User: The target is chorismate mutase from Streptomyces: MTTHLTTGPTSHAADHTPTAPAPAGVSKLTDPARAQDPAPEPVPEPDPEAVIDQARAGIDALDAEIVRLVRERMALSERVQRTRMANGGRRISLARENAVLRRWRHELGEPGTTLAMTLLELCRGRV
The starting design is a 67-residue minibinder: SMQEVFEKAEDLVMGTPGLTLAEAYKLAYDYIINYLKERGLPLTDKIKEQVEIMAEYLYYLYEKANQ

Structure prediction before any mutation:
Amino acid sequence: MTTHLTTGPTSHAADHTPTAPAPAGVSKLTDPARAQDPAPEPVPEPDPEAVIDQARAGIDALDAEIVRLVRERMALSERVQRTRMANGGRRISLARENAVLRRWRHELGEPGTTLAMTLLELCRGRV
Amino acid sequence: SMQEVFEKAEDLVMGTPGLTLAEAYKLAYDYIINYLKERGLPLTDKIKEQVEIMAEYLYYLYEKANQ
Repeated sequence: MTTHLTTGPTSHAADHTPTAPAPAGVSKLTDPARAQDPAPEPVPEPDPEAVIDQARAGIDALDAEIVRLVRERMALSERVQRTRMANGGRRISLARENAVLRRWRHELGEPGTTLAMTLLELCRGRV
Repeated sequence: SMQEVFEKAEDLVMGTPGLTLAEAYKLAYDYIINYLKERGLPLTDKIKEQVEIMAEYLYYLYEKANQ
């Protein structure tokens, strides 16, 4: 299990805590007829709804890629199974499947083992 | 070899009707462990991990076949 950090402003350079004032003479331009515009607020915070929508679109794209990769794995597994049968072996190598399960457990913990079991079931096809 | 004992464990578990899931796990685990002990093979931590994973996997397969 890897706790994902929310993509945060940690990558913004940590500015020096102290802010040095810069005494520069600047002419103040004031237009009383246009004083309805307050000072600009430089806080372009992303709309939370837009952040969520963009993240969900990315998740949907990842899901499509995951499904595509699973189907590719299913096709390769079928080819391996047929090759093993053609050479007198059992269709399924349990030692291989054990190694896959161990790898997924190592990478993703126990939920990864569970996910890999389902993946292997799909890739075995109709036994 | 591990391949051979795993195959025998699968055949045993999947060929035994009426197991609870706990019984399926235990049957697979005990069979593999006893097989390794009878052949004098060391039960290292890595071997035990493989056996635990295989027993878990075989009970998963048993559950799916009996759904």
How does it sit on the target?

Reply: All structures and binding outcomes here are computed, not measured in a lab. The binder uses helices 1 and 3. On helix 1, F6 rests against target L94, A95 and N98, while nearby acidic residues pair with target R90 and R124. Helix 3 lays I53, M54, Y57 and Y60 across a helical target surface that includes L94, L101, M117 and E121.

User: The first trial combines F6M and M54N. Both original binder residues touch target L94 and N98, and F6 also meets A95. What happens to the interaction?

Reply: It is predicted to loosen greatly, so the starting design stays. No reliable bound arrangement emerges. Losing a ring and making a neighboring contact polar may leave target L94 poorly covered, but this trial cannot separate the two effects.

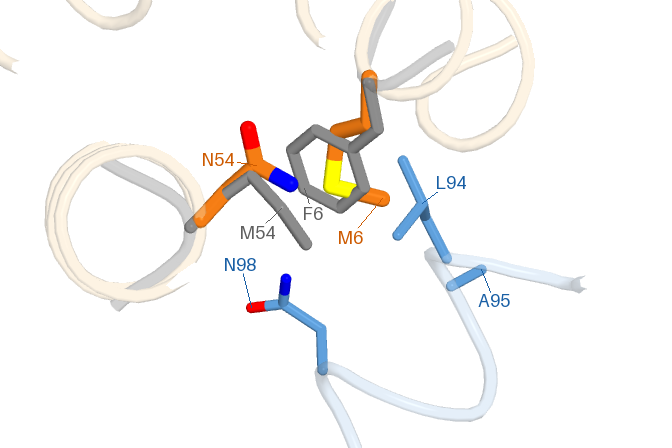
F6M and M54N beside target L94, A95 and N98, with old side chains gray, new ones orange and target residues blue. Each close-up shows one of several predicted models, with close polar atoms joined by dashes; the text counts only contacts that most of the models share.

User: Binder K46, on helix 3, sits near the similarly charged target R102. Which way would binding move with K46D?

Reply: Upward, according to the prediction. D46 forms a salt bridge with R102, so the likely benefit is repulsion turned into attraction, although binder Q3 loses some contacts. K46D is carried forward.

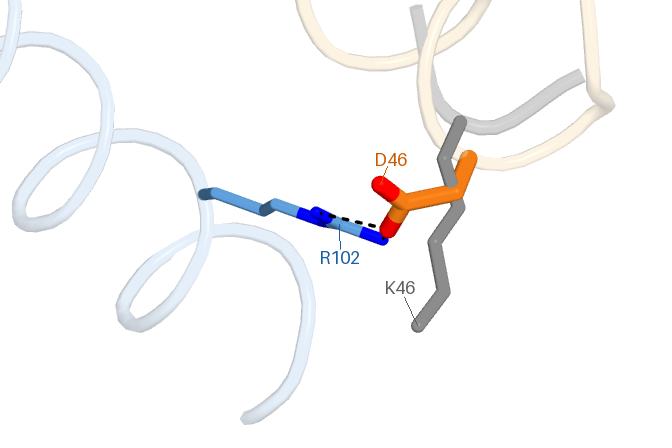
K46D beside target R102.

User: Does D46E, which lengthens that new partner of target R102, make the binder stick better?

Reply: No, predicted binding stays roughly where it was. E46 only grazes R102, which suggests that removing the positive charge matters more than making the bridge. D46 stays.

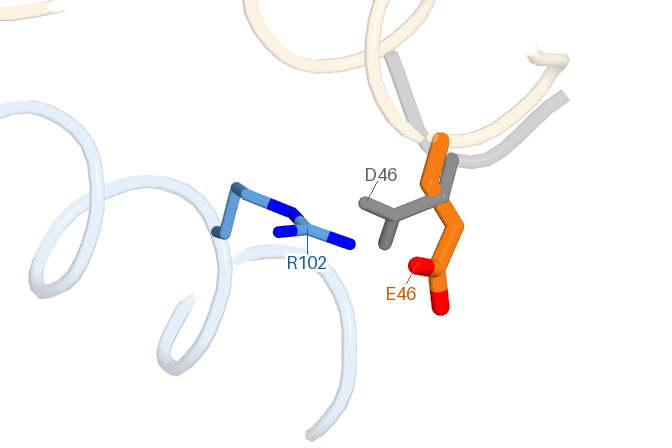
D46E beside target R102.

User: Binder E7 lies against target R90, and binder E49 forms a salt bridge with target R102. What do E7Q and E49K do together?

Reply: They loosen the modelled interaction and are dropped. Q7 touches target R90 and L94, but K49 finds no lasting partner, and binder E10 loses a bridge to R90. Removing negative charge near these arginines probably hurts, though neither substitution is tested alone.

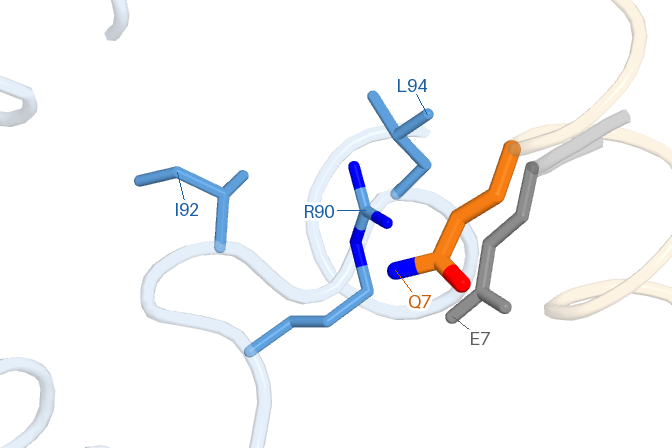
E7Q beside target R90, I92 and L94.

User: On helix 1, Q3 hydrogen-bonds to target S93 and the A95 backbone, while D11 pairs with target R90. Where would Q3M with D11Y send binding?

Reply: Probably nowhere; the prediction stays flat, and neither is kept. M3 merely brushes A95, and Y11 has no consistent target contact. The original polar contacts therefore look dispensable.

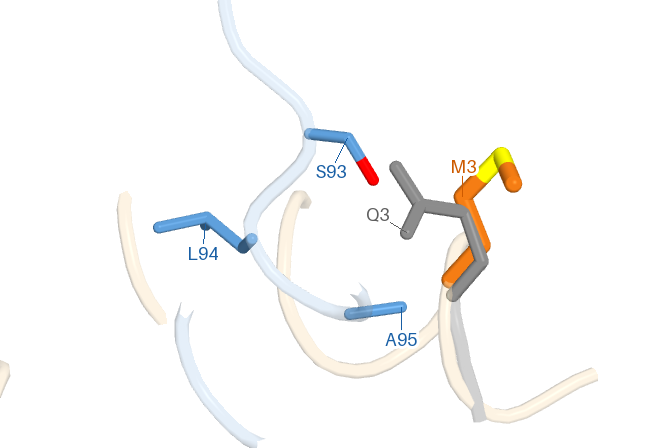
Q3M beside target S93, L94 and A95.

User: Binder Y57, on helix 3, hydrogen-bonds to target E97 and R124 and nestles against E97, L101, M117 and L120. Does Y57V improve binding?

Reply: No, it makes predicted binding far worse, and Y57 stays. The variant cannot be placed on the target with confidence. Valine is probably too short to cover that largely hydrophobic patch, and it has no hydroxyl for the polar partners.

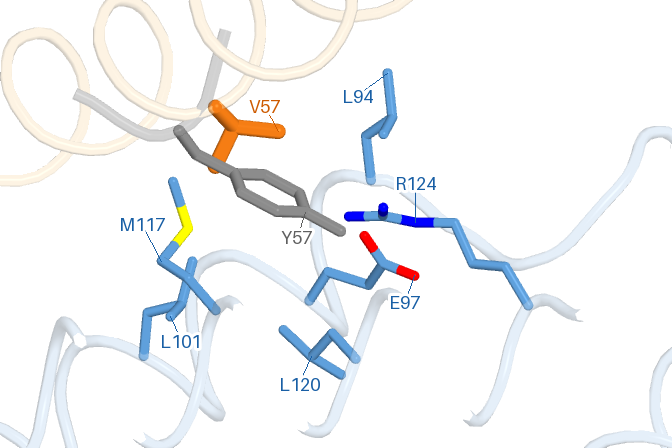
Y57V among target L94, E97, L101, M117, L120 and R124.

User: Binder D11 pairs with target R90, and binder Y60 touches target M117 and E121, hydrogen-bonding to the latter. How do D11F and Y60F affect the interaction?

Reply: They tighten it in the prediction, and both join K46D in the best design so far. F11 makes no stable target contact, while F60 still meets M117 and E121 without the hydrogen bond. The ring may be all that position 60 needs, but the contacts do not explain the gain, and neither substitution can take sole credit.

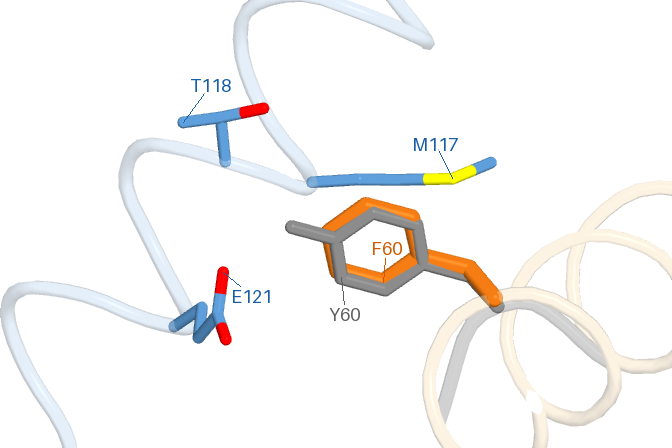
Y60F beside target M117, T118 and E121.

User: Binder E7 and E10 now both form salt bridges with target R90, and E10 touches target L94. If the design acquires E7W and E10Q, which way does binding go?

Reply: Downward, by the computed result, so both glutamates stay. W7 lies against R90 and L94, and Q10 still touches L94, but both bridges vanish, as does the bond from binder Q3 to target S93. Added bulk apparently cannot replace charge pairing here.

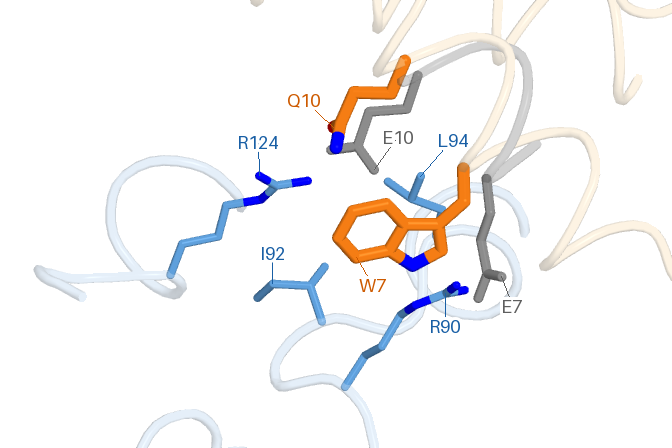
E7W and E10Q beside target R90, I92, L94 and R124.

User: Binder Y59, on helix 3, has no persistent contact with the target. Does Y59R make the binder stick better?

Reply: Yes, it improves predicted binding and is carried forward. R59 makes no persistent contact either, so the interface contacts offer no explanation. An indirect effect on the binder's helix is possible.

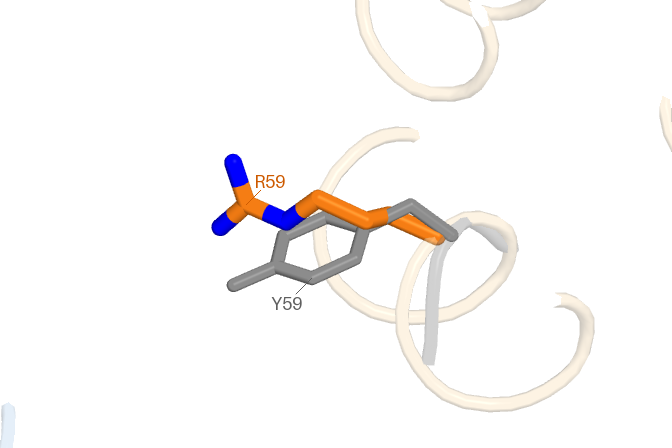
Y59R, with no target residue close enough to be drawn.

User: Binder Q50 has a backbone hydrogen bond with target N98 and leans on target R102. What does Q50N do to the interaction?

Reply: Nothing notable; the modelled interaction holds. N50 keeps the backbone bond and hydrogen-bonds to R102, so the shorter amide seems an even trade. Q50 stays.

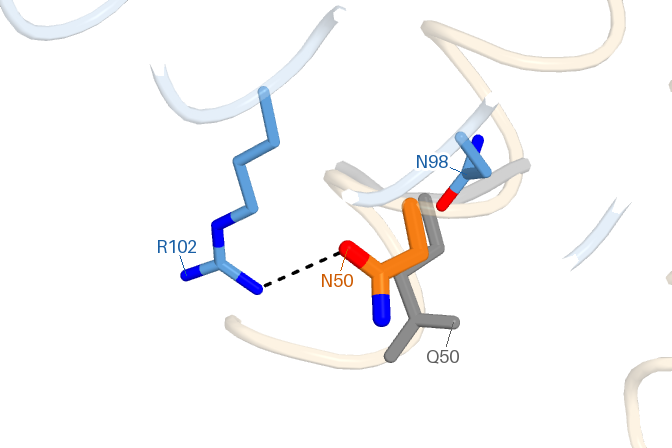
Q50N beside target N98 and R102.

User: Binder M54 sits against target L94 and N98. In which direction would M54F move binding?

Reply: It is expected to stay level, and M54 remains. F54 touches the same residues and adds a backbone hydrogen bond with N98. This site appears to accept another large hydrophobic side chain without rewarding it.

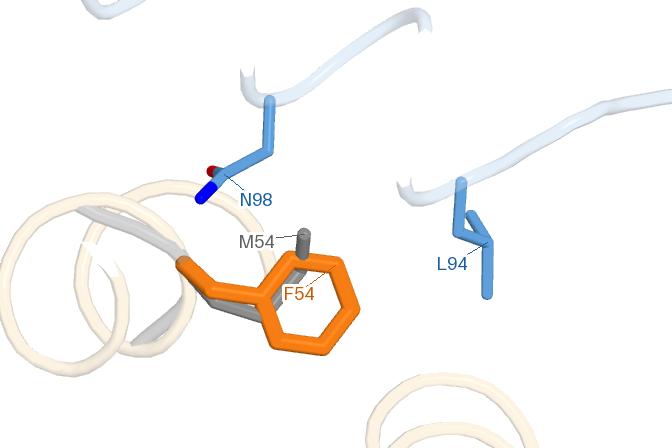
M54F beside target L94 and N98.

User: On helix 3, I53 contacts target L101, R102 and R105, while K64 touches target E121. Do I53W and K64N strengthen binding?

Reply: No, predicted binding becomes far worse, and both are dropped. There is no trustworthy complex from which to read new contacts. Tryptophan may be too bulky for the space isoleucine fills, although a contribution from K64N cannot be excluded.

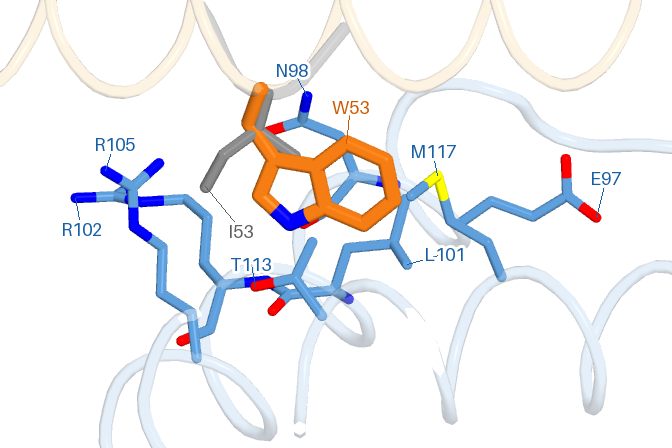
I53W laid onto the earlier design's pose, among target E97, N98, L101, R102, R105, T113 and M117.

User: Binder E49 pairs with target R102, and binder L61 just reaches target R124. What is the effect of E49W with L61W?

Reply: The computed interaction holds about steady, and neither is kept. W49 lies against target R102 and R105, and W61 against E121 and R124. Binder positions 46 and 49 both lose their bridges to R102, while binder K64 gains one to E121. The new contacts may simply offset the lost ones.

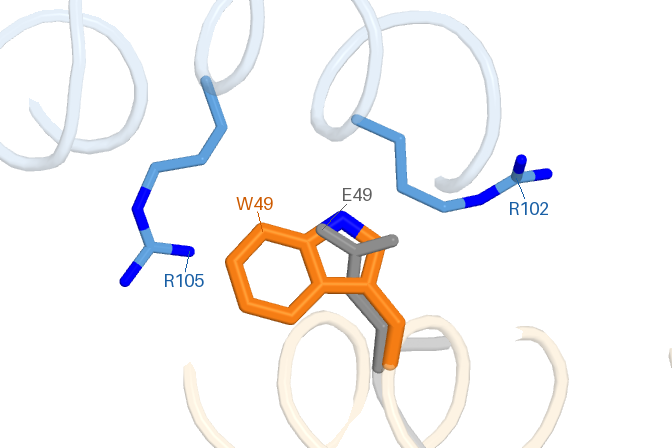
E49W beside target R102 and R105.

User: Binder F60 covers target M117 and E121. Where would binding go with F60V?

Reply: Downward, the prediction says, so F60 stays. V60 reaches M117 but not E121. Binder Y57 also loses target L120, and binder E56 its bridge to target R105, though binder K64 gains a bridge to E121. The ring probably helps seat this stretch of helix 3.

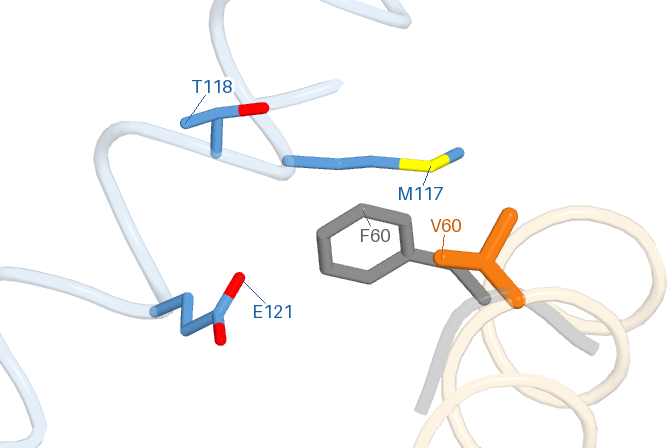
F60V beside target M117, T118 and E121.

User: Binder F6 rests on target L94, A95 and N98. Does F6M alone help the binder stick?

Reply: No, it makes predicted binding far worse, and F6 stays. M6 keeps L94 and N98 but loses A95, while binder E10 gains a bridge to target R124. A flexible chain probably cannot fill this site as a flat ring does. F6M could thus account for the loss seen with M54N, whose own effect remains unknown.

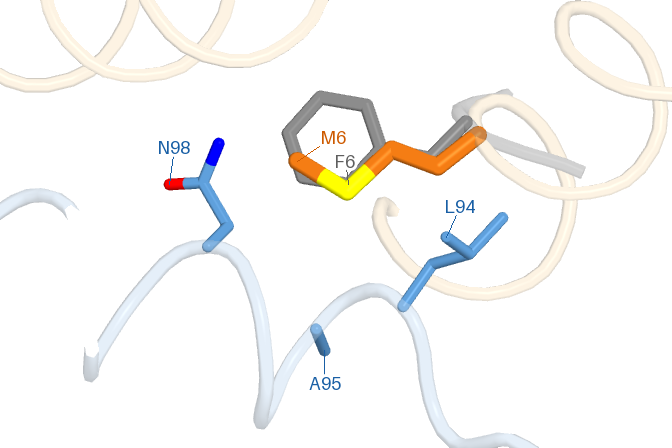
F6M beside target L94, A95 and N98.

User: Binder Q50 contacts target N98 and R102, while binder Y57 spans target E97, L101, M117, L120 and R124. What do Q50S and Y57I do to the interaction?

Reply: They are predicted to loosen it sharply and are dropped. S50 bonds much as the tolerated N50 does. I57 touches E97, N98, L101 and M117, but loses L120 and the hydrogen bonds to E97 and R124. Given the Y57V result, losing tyrosine is the likelier cause, though it is not isolated here.

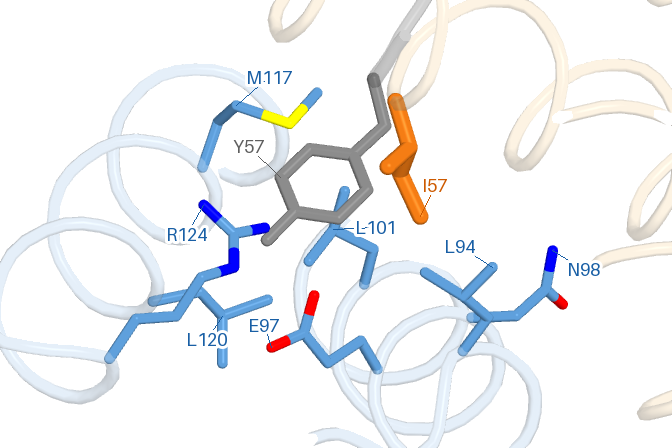
Y57I among target L94, E97, N98, L101, M117, L120 and R124.

User: Which design ranks highest overall?

Reply: The one carrying D11F, K46D, Y59R and Y60F, with a confidently modelled interface and predicted binding far better than the start: SMQEVFEKAEFLVMGTPGLTLAEAYKLAYDYIINYLKERGLPLTDDIKEQVEIMAEYLRFLYEKANQ

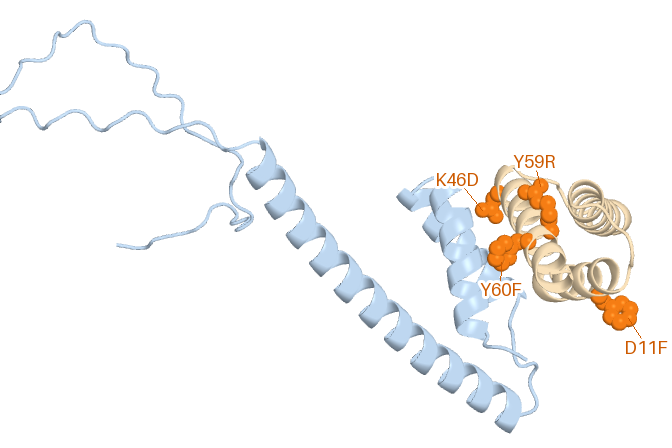
The whole final complex, with the target pale blue, the binder pale orange and side chains that differ from the start as orange spheres.

User: What does this target want from a binder?

Reply: The predictions favor aromatic anchors on the binder: F6 against target L94, A95 and N98; Y57 across target L101, M117 and L120, with hydrogen bonds to E97 and R124; and a ring at position 60 over target M117 and E121, where no hydroxyl seems necessary. Between them, binder position 53 appears suited to a compact hydrophobic residue, and 54 accepts methionine or phenylalanine.

Around that core, they favor acidic binder residues facing target arginines: aspartate or glutamate at 46 near R102, and probably glutamates at 7 and 10 near R90. Binder positions 3, 11 and 50 look tolerant, and E49 can give way to tryptophan when L61W accompanies it. Binder R59 is favored for reasons the contacts do not reveal.

The predictions argue against replacing the anchor rings with smaller or more flexible side chains, and against positive charge beside target R102. Less certainly, because the evidence comes from paired substitutions, they also disfavor great bulk at binder position 53 and removing both glutamates near target R90.